The target is a flagellar basal-body/hook C-terminal domain-containing protein from Methylophaga: MSSISAFQSGIAGFQSGVQAVAQNTADIARGGQSTEELTTTLVQLDANRTQVEAAARVIETSNDLVGTLLDIKV

The starting binder is a nanobody, numbered sequentially along the chain: QVQLVESGGGLVQAGGSLRLSCAASGFTGSISAAAWYRQAPGKEREWVAAILFIGDLTKYADSVKGRFTISRDNAKNTVYLQMNSLKPEDTAVYYCYVPYRGEYWGQGTQVTVSA

The site is mostly helical, running from target T25 to E53 with a short loop around G31 to S34. It mixes hydrophobic side chains (I28, L38, L42, V43, L45) with charged ones (D46, R49). The binder meets it with all three CDRs, while framework Y37 and W47 pack and hydrogen-bond around target T35. Every structure and outcome here is computed, with no assay behind it.

The first mutant is L57Y/K59M/P99V. Binder L57 and K59 lie against target A29, with K59 also touching I28 and hydrogen-bonding to the A29 backbone, while P99 rests on target L42 and D46. Predicted binding drops sharply. No reliable pose emerges, so the added bulk, lost polar group and missing proline ring are all suspects.

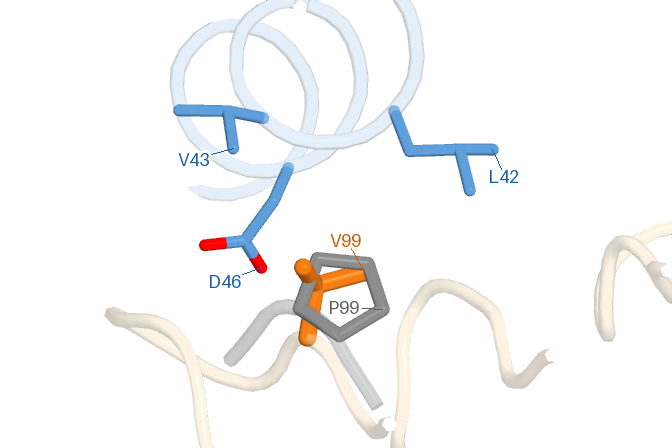
P99V beside target L42, V43 and D46, with the old side chain gray, the new one orange and target residues blue. Here and below, any dashes link polar atoms that lie close in one sampled model; the text follows the consensus of the predictions, so the two can differ.

L52K/K59D/R101N also starts from the original. Besides K59, it changes L52, which packs against target T25, I28 and L45, and R101, whose backbone bonds to target D46. This is expected to weaken the complex greatly, and the binder cannot be placed with confidence. Burying lysine in that largely nonpolar patch is a plausible cost, though it isn't isolated.

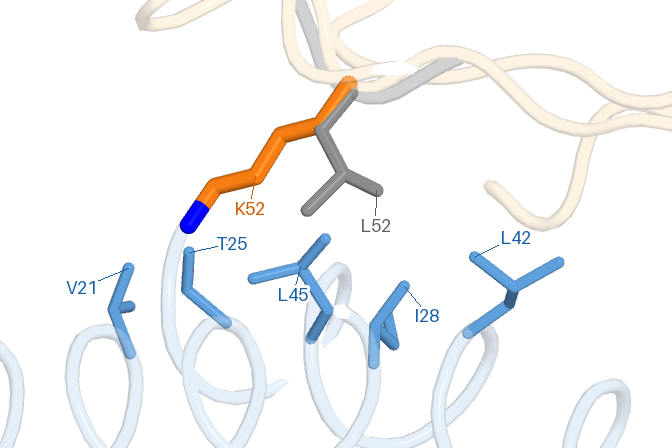
L52K overlaid on the earlier pose, near target T25, I28 and L45.

P99K/Y100F/R101G rewrites three CDR3 residues around target D46, which Y100 only grazes. Relative to the incumbent, it is predicted to be a much poorer binder, with no dependable pose. Trading proline for lysine and adding a glycine may loosen the loop.

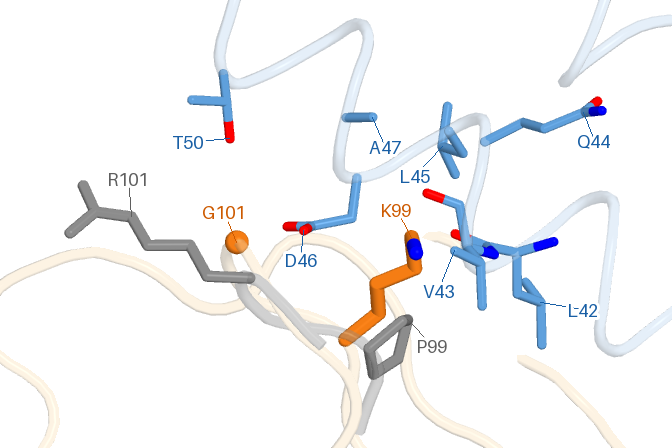
P99K and R101G overlaid on the earlier pose, near target L42, V43 and D46.

A33L enlarges a CDR1 alanine that just brushes target L42 and L45. Carrying it, the binder is probably far weaker, and it has no settled placement. Leucine suits those neighbors chemically, so I would infer that there is too little room.

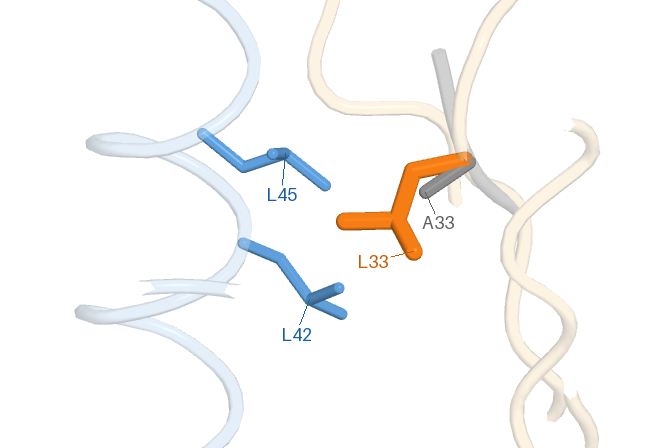
A33L overlaid on the earlier pose, beside target L42 and L45.

In S30P/A33S/K59E, S30 starts out barely reaching target R49 and E53, A33 skims L42 and L45, and K59 holds I28 and A29. Modelled binding rises, and this becomes the incumbent. P30 packs against target R49 and bonds to it through its backbone, S33 keeps the light contact, and E59 retains only the I28 packing. Binder Y97 also picks up target T39, and P99 picks up V43. Proline may steady CDR1 against R49, but the credit belongs to the three mutations together.

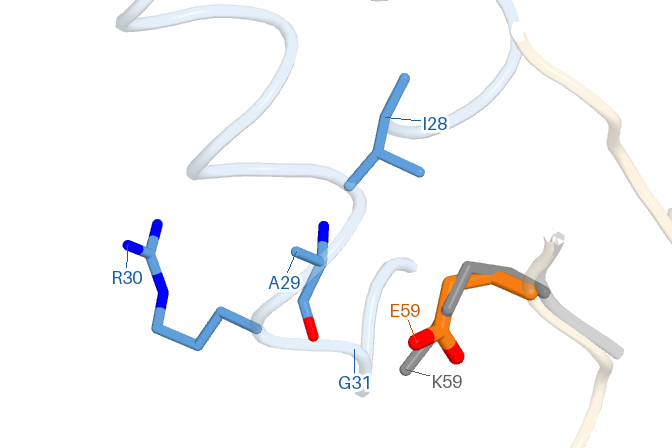
K59E beside target I28, A29, R30 and G31.

G102S adds a small side chain where CDR3 has a glancing contact with target D46. It is expected to leave the complex about unchanged, so it is not kept. S102 makes no lasting contact, suggesting that it sits off the binding surface.

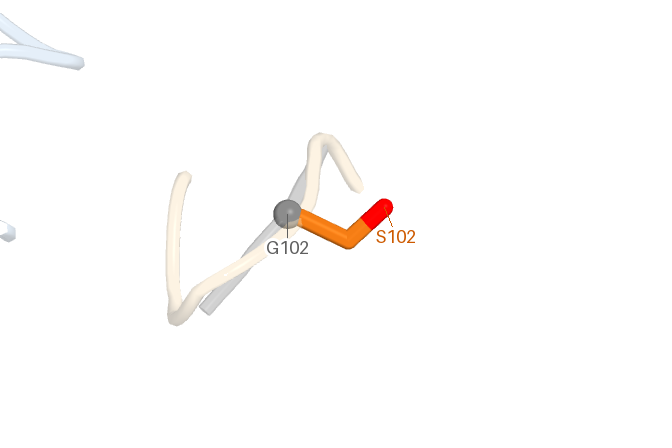
G102S, with no target residue near enough to draw.

S32Y/A35V/P99N changes S32, which packs on target L45, A35, which grazes L42, and P99, now on L42 and V43. Against the incumbent, the prediction is a far poorer binder with no trustworthy pose. Two larger side chains may crowd the helix, and asparagine is a polar match for a nonpolar surface.

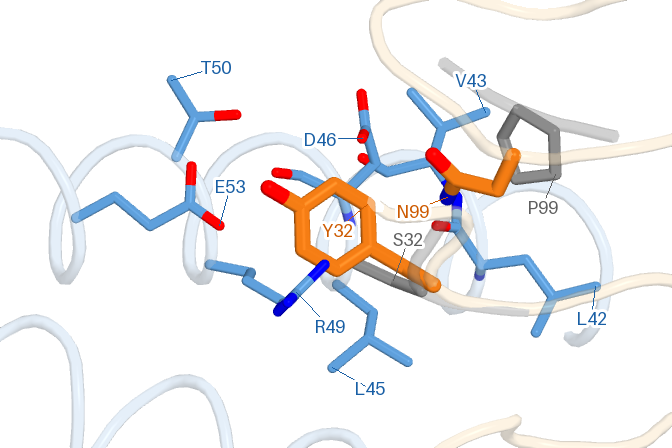
S32Y and P99N overlaid on the earlier pose, near target L42, V43, L45 and R49.

S33N/P99I/R101K alters the light touch of S33 on target L42 and L45, the packing of P99 on L42 and V43, and the residue bonding to D46. This mutant probably binds much more weakly. Yet N33 packs on target L45, I99 touches L42, V43 and D46, and K101 keeps the backbone bond. Binder S32 does lose L45, perhaps displaced by N33, but the contacts hardly explain so large a drop.

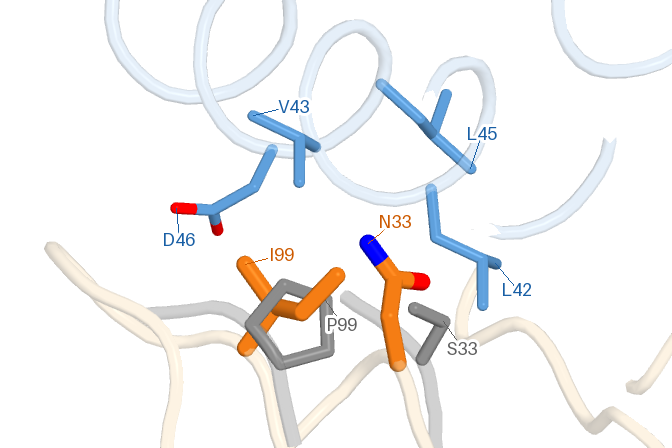
P99I and S33N near target L42, V43, L45 and D46.

A35S/L57Y/E59G replaces the alanine near target L42 and the two CDR2 residues lying on target A29 and I28. Computed binding falls steeply, leaving no convincing pose. Glycine cannot supply the side-chain packing on I28, and tyrosine may be too big at 57, though neither is tested alone.

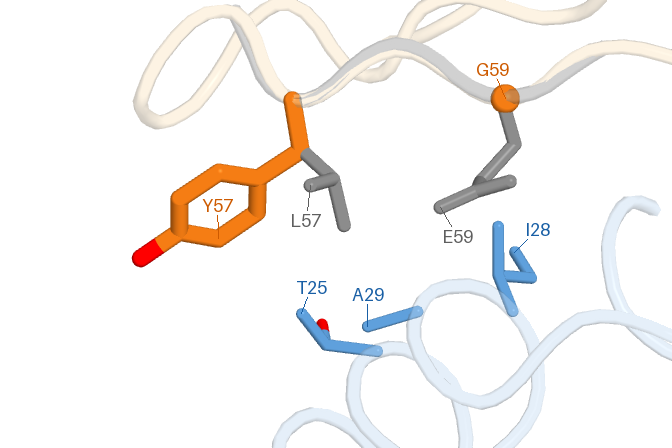
L57Y and E59G overlaid on the earlier pose, near target T25, I28 and A29.

E59Q swaps the acid packed against target I28 for its amide. It is expected to strengthen the complex, and it joins S30P/A33S in the incumbent. Q59 hydrogen-bonds to the target backbone at I28 and A29 and packs on I28 and G31. The likely reason is that carbonyls at the end of this helix are open to a donor, which glutamine offers and charged glutamate does not.

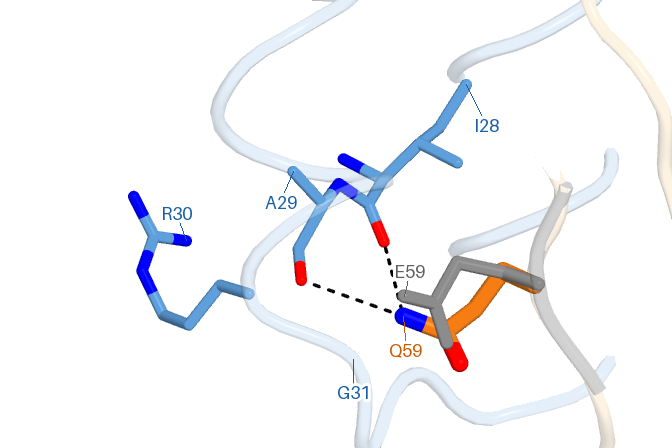
E59Q beside target I28, A29, R30 and G31.

I31P/L57I/Q59K changes I31, which has no steady contact, L57, now on target I28 and A29, and the glutamine just described. Relative to the incumbent, it is modelled as a poorer binder. P31 skims target R49, I57 only brushes T25, and K59 bonds to A29 but not I28. Binder A50 loses target L38, and L52 loses L45. CDR2 seems to sit less snugly, although no single mutation can be blamed.

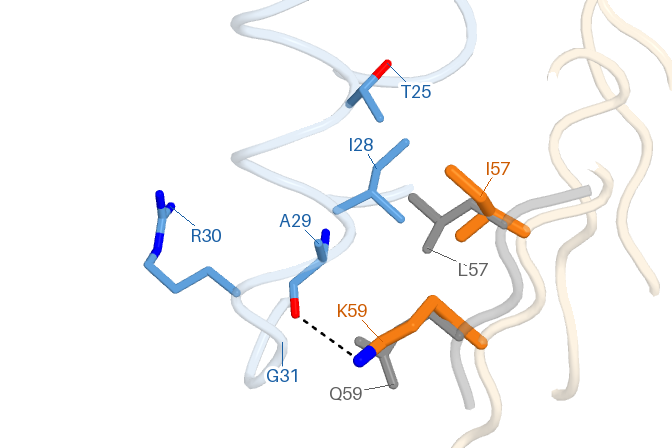
Q59K and L57I near target T25, I28, A29 and G31.

A50P puts a ring on the CDR2 residue that packs against target L38. With it, predicted binding is much like the incumbent's, and the alanine stays. P50 reaches both L38 and L42, so a compact nonpolar residue apparently fits, but the extra contact brings no clear gain.

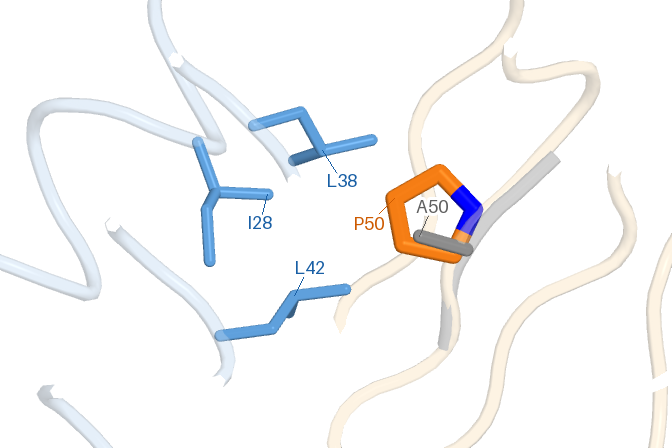
A50P near target I28, L38 and L42.

S33N/Y97F/P99R changes three residues around target L42: S33 grazes it, and Y97 and P99 pack against it. Modelled binding drops a long way, and no firm pose is found. A long, charged arginine seems ill suited to target L42 and V43, and N33 may be cramped. The value of the Y97 hydroxyl cannot be read from this.

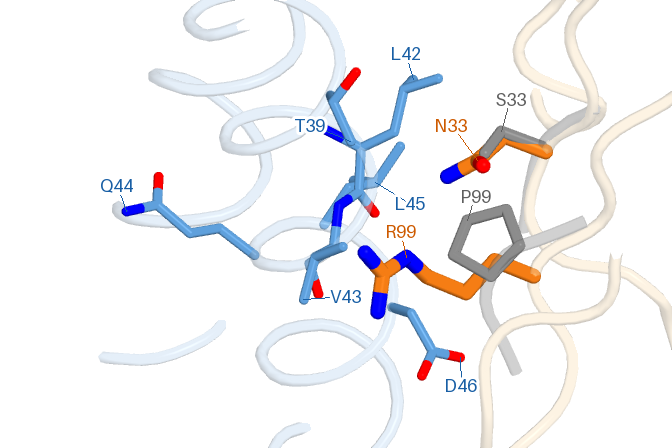
P99R and S33N overlaid on the earlier pose, near target L42, V43, L45 and D46.

A35I/Y100A/R101Y enlarges the alanine beside target L42 and replaces the two residues that brush and bond to D46. The complex is expected to be far weaker, and its geometry is uncertain. Isoleucine may overfill position 35, or the CDR3 changes may shift the backbone that meets D46.

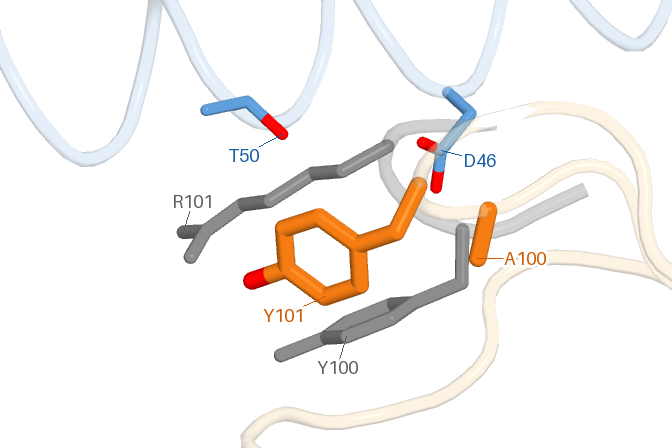
R101Y and Y100A near target D46 and T50.

I31L rearranges a CDR1 side chain that has no consistent target contact. It gives an equivalent binder in the prediction and is not carried forward. L31 does bond to target R49, but through its backbone, which may be why the choice of side chain matters little.

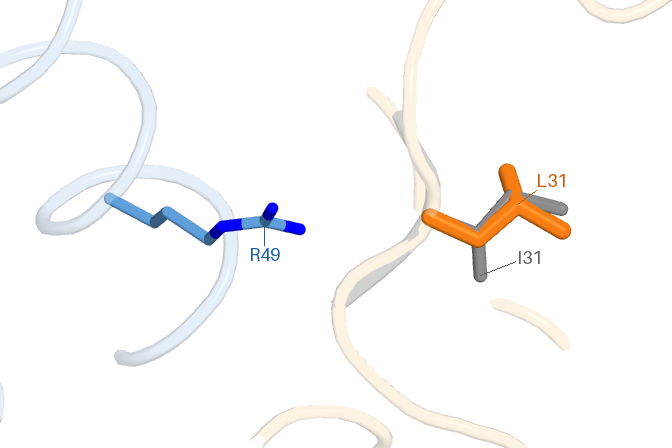
I31L beside target R49.

Y97E replaces the aromatic ring lying on target L42 with an acid. Carrying it, the binder is probably much weaker, with no credible pose. The loss belongs to this one mutation, most likely because it removes ring packing and puts a charge against a hydrophobic surface.

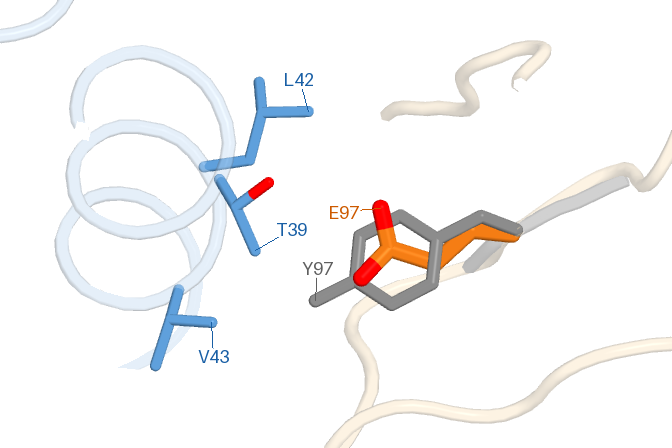
Y97E overlaid on the earlier pose, near target T39, L42 and V43.

The best design overall is S30P/A33S/K59Q relative to the start: QVQLVESGGGLVQAGGSLRLSCAASGFTGPISSAAWYRQAPGKEREWVAAILFIGDLTQYADSVKGRFTISRDNAKNTVYLQMNSLKPEDTAVYYCYVPYRGEYWGQGTQVTVSA

It is predicted to bind better than the original, with moderate confidence in the modelled interface.

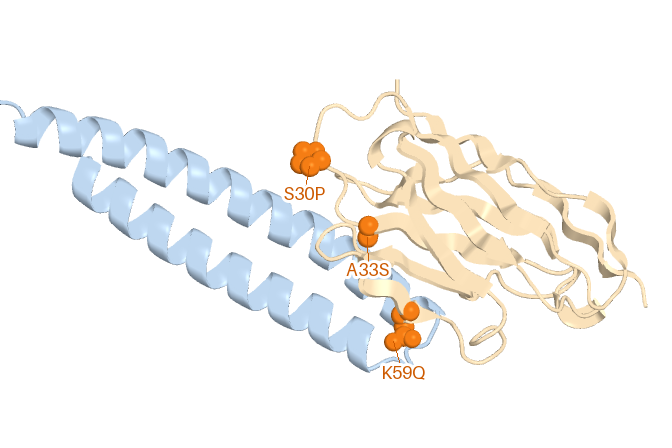
The whole final complex, with the target pale blue, the binder pale orange and side chains that differ from the start as orange spheres.

The predictions favor a binder that covers the target's hydrophobic face without crowding it. The clearest evidence comes from single mutations: glutamine over glutamate at binder 59 for the backbone of target I28 and A29, tyrosine over an acid at 97 against target L42, and a small residue at 33, where alanine or serine fits and leucine apparently does not. Proline at 30, by target R49, is supported only as part of a combination.

They also favor keeping L52 and L57 around target I28, small residues at 32 and 35, P99 on target L42 and V43, and R101 at target D46. Every mutant altering these fares worse, but always with other mutations present. Binder Y37, W47, I54 and E103 contribute contacts and are untested, while 31, 50 and 102 each tolerate a modest substitution without predicted gain. The things to avoid are extra bulk beside target L42 and L45, charge on the nonpolar surface, and wholesale changes to CDR3.